# Nanobody substitutions against a heme oxygenase

The target was the biliverdin-producing heme oxygenase from Rhodospirillaceae.

Target sequence: MTVHPDLTASSAAGDEAALSTPDDADRAGGDPVLMARLRAATRDVHDALHEHHALGDLLAPSLGARRYRHILECFDGFLAAAEREVLVPADGWFAANGFHRVSRRYDLARDLTDLREAGAAPPPEPAPERPPGGLGVAPGEGAALGVLYVVEGSRLGGRGLARHLGRALPRSSAMATRFLGSPGVDIGAHWRQVGALINTLGRDPARADAAVGAACAAFSALTAWFDEAP

Starting nanobody (VHH), numbered sequentially like the target: QVQLVESGGGLVQPGGSLRLSCAASGFTFSTHAMTWVRQAPGKGPEWIATIYKSGHINYADSTKGRFTISRDNAKNTLYLQMTSLKPEDTALYYCARGSGLLKPLDGFKYRGPGTQVTVSS

All structures and outcomes below were computed predictions, unverified by measurement.

## Trial 1: T31E/S54D/N58D

Binder Ser54 in CDR2 hydrogen-bonded to target His53, while Thr31 in CDR1 grazed target Glu51 and Asn58 in CDR2 grazed target Gly56, Asp57 and Ala60. Under T31E/S54D/N58D, the predicted interface became weaker, and the starting design remained the parent.

No reliable binding position emerged. The added carboxylates may have been repelled by target Glu51 and Asp57, although no substitution was tested alone.

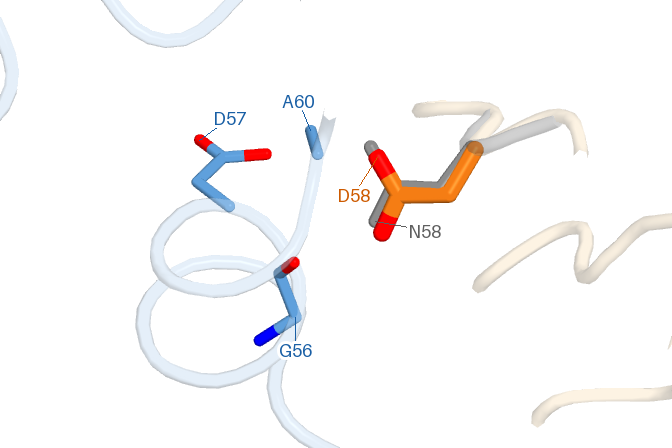
N58D overlaid on the parent's pose, with the old side chain gray, the new one orange, and target Gly56, Asp57 and Ala60 blue. In every panel, a dashed line is a polar contact in that particular model; the text goes by what most predictions agree on, which may be fewer bonds.

## Trial 2: Y52F

Binder Tyr52 in CDR2 lay against target Glu51, His52 and His53. The computed verdict on Y52F was detrimental, and the parent was kept.

The variant could not be placed with confidence. Since only the hydroxyl was removed, this polar patch probably suited a ring with a polar tip, though the parent's contacts showed no hydrogen bond to explain it.

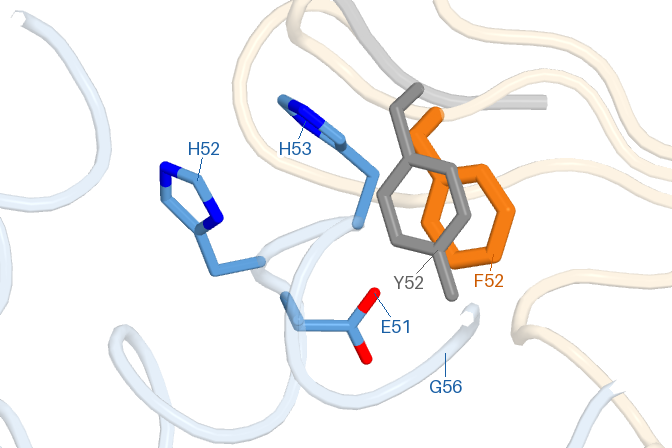
Y52F beside target Glu51, His52, His53 and Gly56.

## Trial 3: L101R

Binder Leu101 in CDR3 rested on target His4, Gly56 and Leu59. The binder carrying L101R underperformed the parent in predicted binding and was dropped.

Its placement was uncertain. Burying arginine's charge against target Leu59 would likely have been costly.

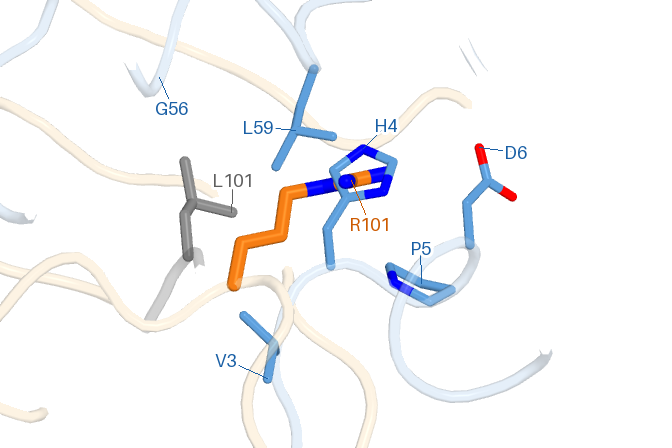
L101R overlaid on the parent's pose near target His4, Gly56 and Leu59.

## Trial 4: L101Y

Tyrosine replaced the same binder leucine, which touched target His4, Gly56 and Leu59. According to the prediction, L101Y made the binder about as good at holding the target as before, so the parent stayed.

The pose shifted, and Tyr101 met target Leu59, Ala60, Pro61 and His164. Binder Trp47 lost target His4, and binder Leu102 lost target His50. An uncharged ring appeared acceptable here, with gains and losses perhaps cancelling.

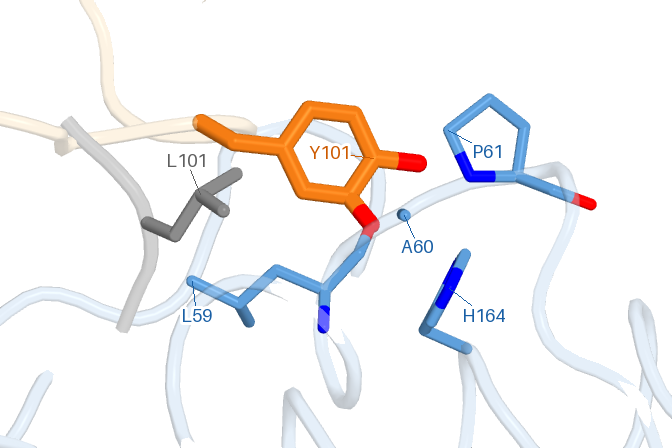
L101Y with target Leu59, Ala60, Pro61 and His164, the parent overlaid on the new pose.

## Trial 5: Y52T/L102V/L105N

Binder Tyr52 contacted target Glu51 through His53. In CDR3, Leu102 touched target His50 and Leu161, while Leu105 had no consistent partner. After Y52T/L102V/L105N, the expected affinity was lower, and the variant was discarded.

No dependable complex was modelled. The shorter side chains at positions 52 and 102 may have fallen short of their partners, but the three effects could not be separated.

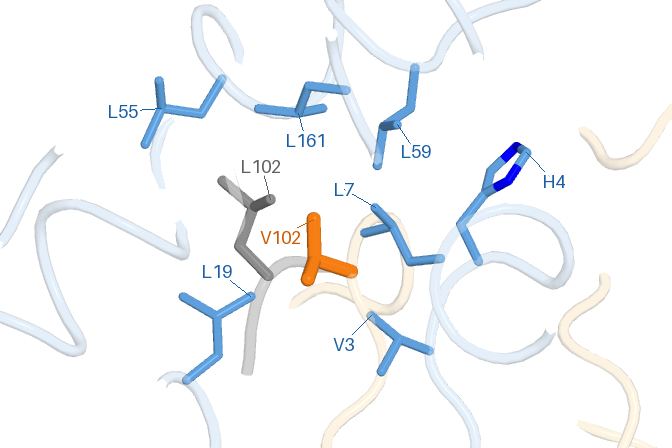
L102V overlaid on the parent's pose near target His4, Leu55, Leu59 and Leu161.

## Trial 6: A33L

Binder Ala33 in CDR1 sat against target Glu51 and hydrogen-bonded to it through the binder backbone. Under A33L, the modelled interface weakened, leaving the parent in place.

The binding position was unresolved. Leucine's bulk may have pushed the glutamate away from that backbone bond.

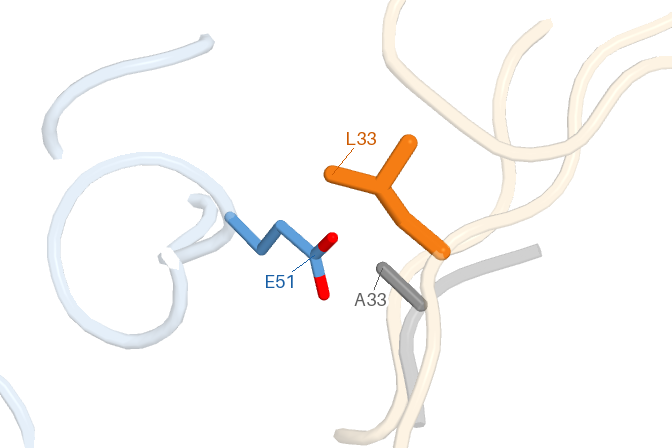
A33L beside target Glu51.

## Trial 7: A33Y

Tyrosine replaced binder Ala33, the close partner of target Glu51. A33Y was judged detrimental in the prediction and was not retained.

Again there was no trustworthy pose. With both an aliphatic and an aromatic replacement disfavored, the likely constraint was space.

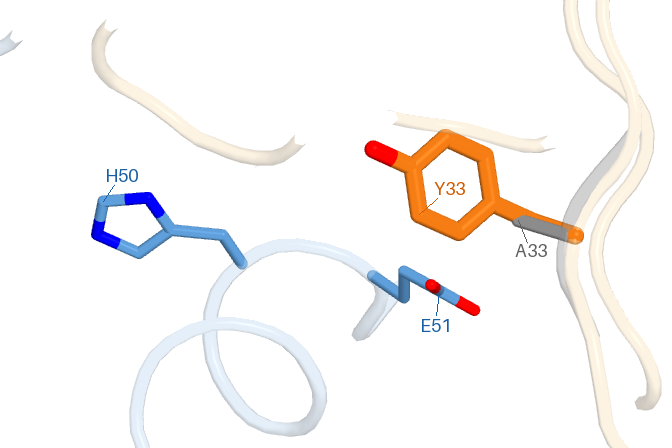
A33Y overlaid on the parent's pose near target His50 and Glu51.

## Trial 8: P104F

Binder Pro104 in CDR3 made no lasting contact with the target. The binder carrying P104F far outperformed the parent in predicted binding and became the new parent.

In a shifted pose, Phe104 settled against target Leu59, Gly160, Leu161 and His164. Binder His32 gained packing with target Glu51, as did binder Leu101 with target Leu161, while binder Trp47 lost target His4. The ring probably filled a largely nonpolar patch between two helical segments, where target Gly160 left room. Removing proline may also have freed the loop.

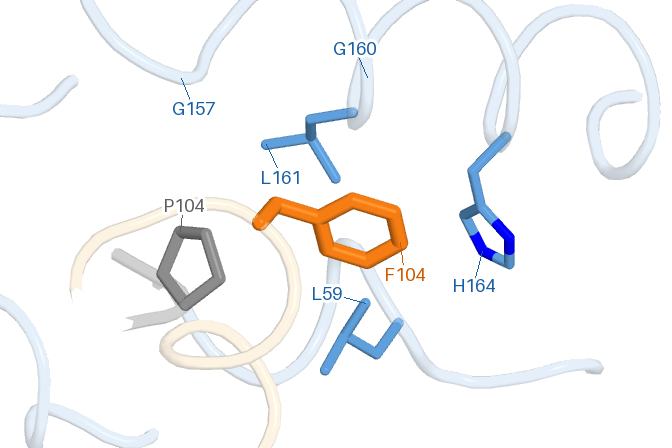
P104F with target Leu59, Gly160, Leu161 and His164, the previous parent overlaid on the new pose.

## Trial 9: F104D

Aspartate replaced binder Phe104, which covered target Leu59, Gly160, Leu161 and His164. After F104D, the computed affinity was lower, so phenylalanine stayed.

The binder adopted a different pose in which Asp104 had no stable partner. A short, charged side chain was presumably a poor match for the target's leucines.

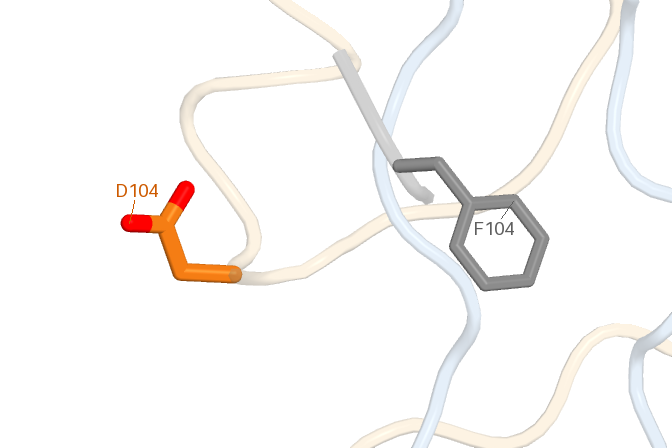
F104D with the parent overlaid on the new pose and no target residue near enough to draw.

## Trial 10: G100N/L102Q/L105M

In the parent's CDR3, Gly100 brushed target Leu59, Leu102 now lacked a steady contact, and Leu105 lay against target His50 and Gly157. Under G100N/L102Q/L105M, the predicted interface became stronger, and all three substitutions were carried forward.

The pose shifted. Asn100 still only brushed target Leu59, Gln102 met target His50 and Glu51, and Met105 touched target Gly157 and Leu161. Binder Trp47 gained target Pro61, and binder Leu101 gained target His50. Glutamine plausibly suited its polar neighbors and flexible methionine its nonpolar ones, but no single substitution could be credited.

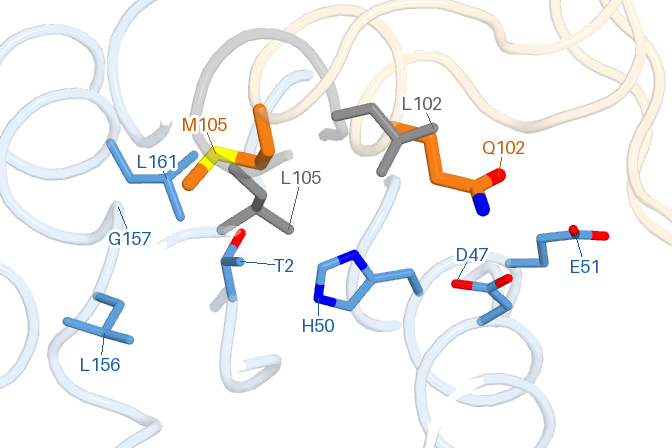
L105M and L102Q with target His50, Glu51, Gly157 and Leu161.

## Trial 11: F104V

Binder Phe104 now rested on target Leu59, Gly160 and Leu161. The predicted verdict on F104V was detrimental, and the parent was unchanged.

Val104 reached only target Leu59, and new contacts from binder Met105 to target Met1 and Val3 did not compensate. Hydrophobicity alone seemed insufficient without the reach to span both helical segments.

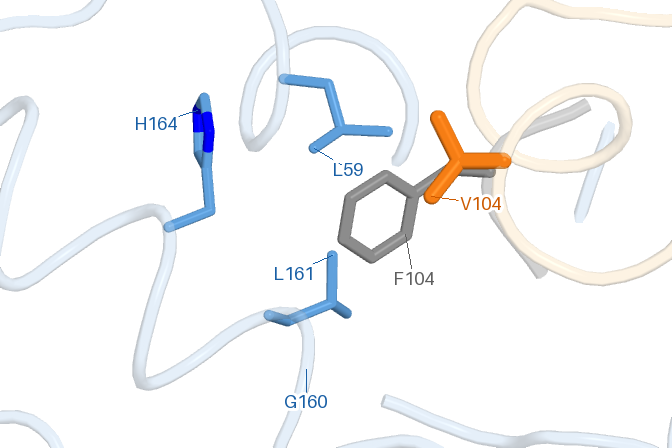
F104V with target Leu59, Gly160, Leu161 and His164.

## Trial 12: Y52G/Q102H/F104Y

Binder Tyr52 touched target Glu51 through His53, Gln102 touched target His50 and Glu51, and Phe104 touched target Leu59, Gly160 and Leu161. Carrying Y52G/Q102H/F104Y, the binder fell far below the parent in predicted binding and was set aside.

It had no convincing placement. Losing the ring at position 52 and bringing a hydroxyl to the nonpolar patch were both plausible costs, though neither was isolated from Q102H.

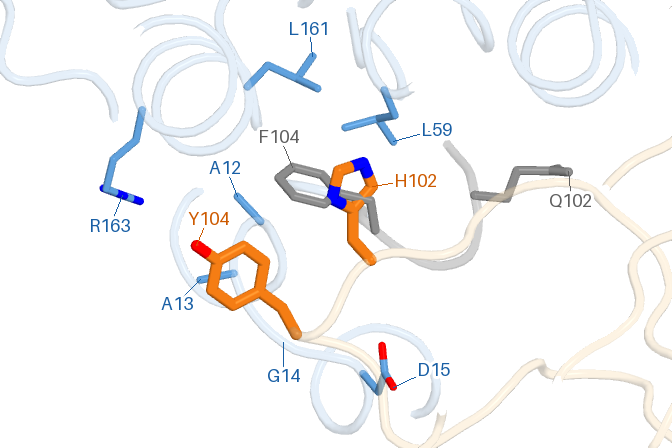
F104Y and Q102H overlaid on the parent's pose, with target residues including Leu59, Leu161 and Arg163.

## Trial 13: A33Y/L101V/F104M

Binder Ala33 held target Glu51, Leu101 contacted target His50, Leu55, Leu59 and Leu161, and Phe104 covered target Leu59, Gly160 and Leu161. According to the prediction, A33Y/L101V/F104M made the binder far worse at holding the target, and the parent stood.

No pose was well supported. A33Y had already been unfavorable alone in an earlier parent, and reduced packing at positions 101 and 104 may have added to the loss.

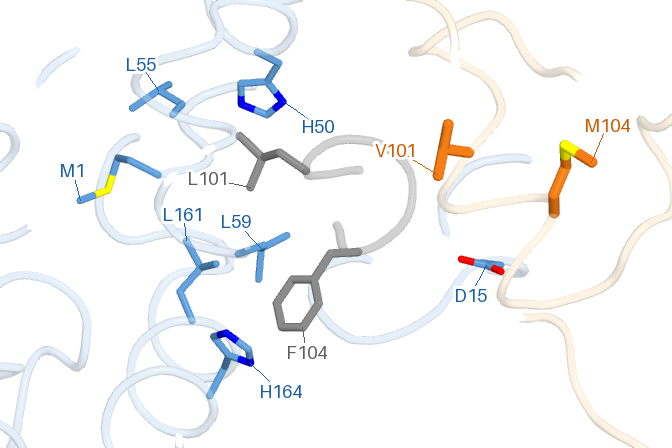
L101V and F104M overlaid on the parent's pose near target His50, Leu55, Leu59 and Leu161.

## Trial 14: H32N

Binder His32 in CDR1 both hydrogen-bonded to target Glu51 and pressed against it. After H32N, the predicted affinity was far lower, so histidine was kept.

Asn32 scarcely reached the glutamate. Although asparagine can donate hydrogen bonds, it apparently lacked the length and ring surface needed here.

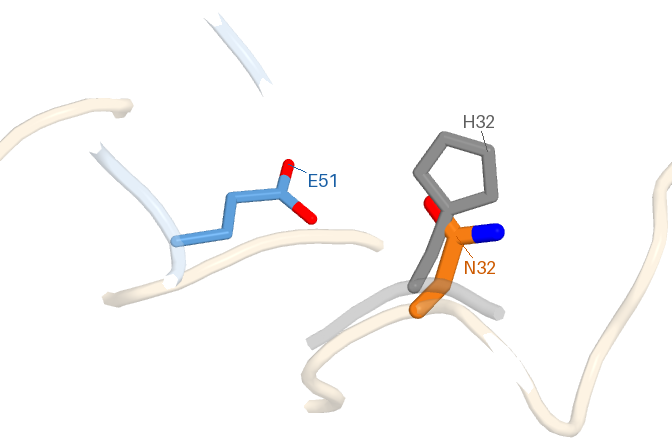
H32N beside target Glu51.

## Trial 15: L101F

Binder Leu101 sat among target His50, Leu55, Leu59 and Leu161. Under L101F, the modelled interface became stronger, and the substitution was adopted.

Phe101 kept those partners and added target Met1. Binder Asp106 gained a hydrogen bond to target His50, and binder Lys109 a salt bridge with target Asp47. The larger nonpolar side chain probably filled the leucine-lined site more fully. Tyrosine had been neutral here, but in a different parent, so the difference could not be assigned to its hydroxyl.

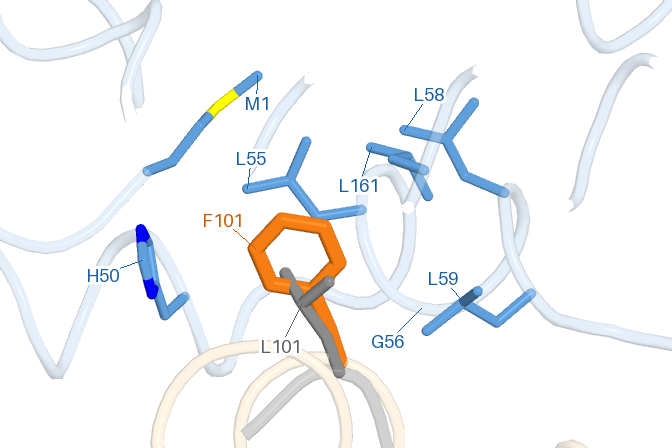
L101F with target Met1, His50, Leu55, Leu59 and Leu161.

## The final design and the target's preferences

The best design carried G100N/L101F/L102Q/P104F/L105M. It had a confidently modelled interface and was predicted to bind far better than the start.

Final sequence: QVQLVESGGGLVQPGGSLRLSCAASGFTFSTHAMTWVRQAPGKGPEWIATIYKSGHINYADSTKGRFTISRDNAKNTLYLQMTSLKPEDTALYYCARGSNFQKFMDGFKYRGPGTQVTVSS

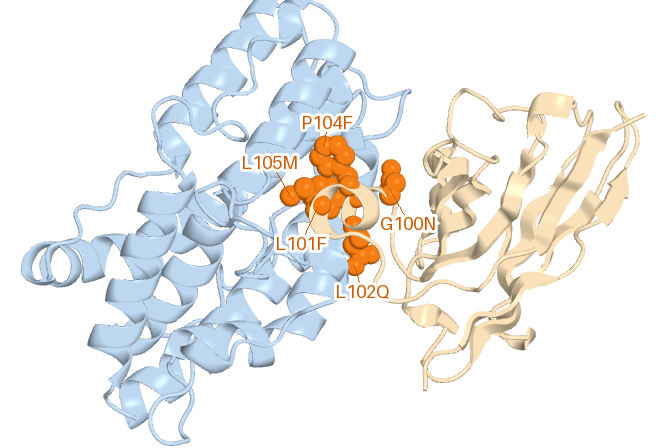
The final complex, with the target pale blue, the binder pale orange and the substituted side chains as orange spheres.

The predictions favored large nonpolar CDR3 side chains against the helical surface around target Leu55, Leu59 and Leu161. Phenylalanine gave a large gain at binder position 104 and a further gain at 101. Binder Asn100, Gln102 and Met105 were supported only as a group, with Asn100 hydrogen-bonding to the backbone of target Gly56 in the final model.

Along the polar stretch from target His50 to His53, the predictions favored keeping the binder's original residues: a hydrogen-bonding histidine at 32, a small alanine at 33 and a tyrosine with its hydroxyl at 52. Further hydrogen bonds joined binder Ser54 to target His53, binder His56 and Asn58 to target Asp57, and binder Ser99 to the backbone of target His50.

They disfavored bulk at binder position 33, shorter side chains at 32 or 104, and charge at 101 or 104. Adding acidic residues together near target Glu51 and Asp57 was also predicted to weaken binding.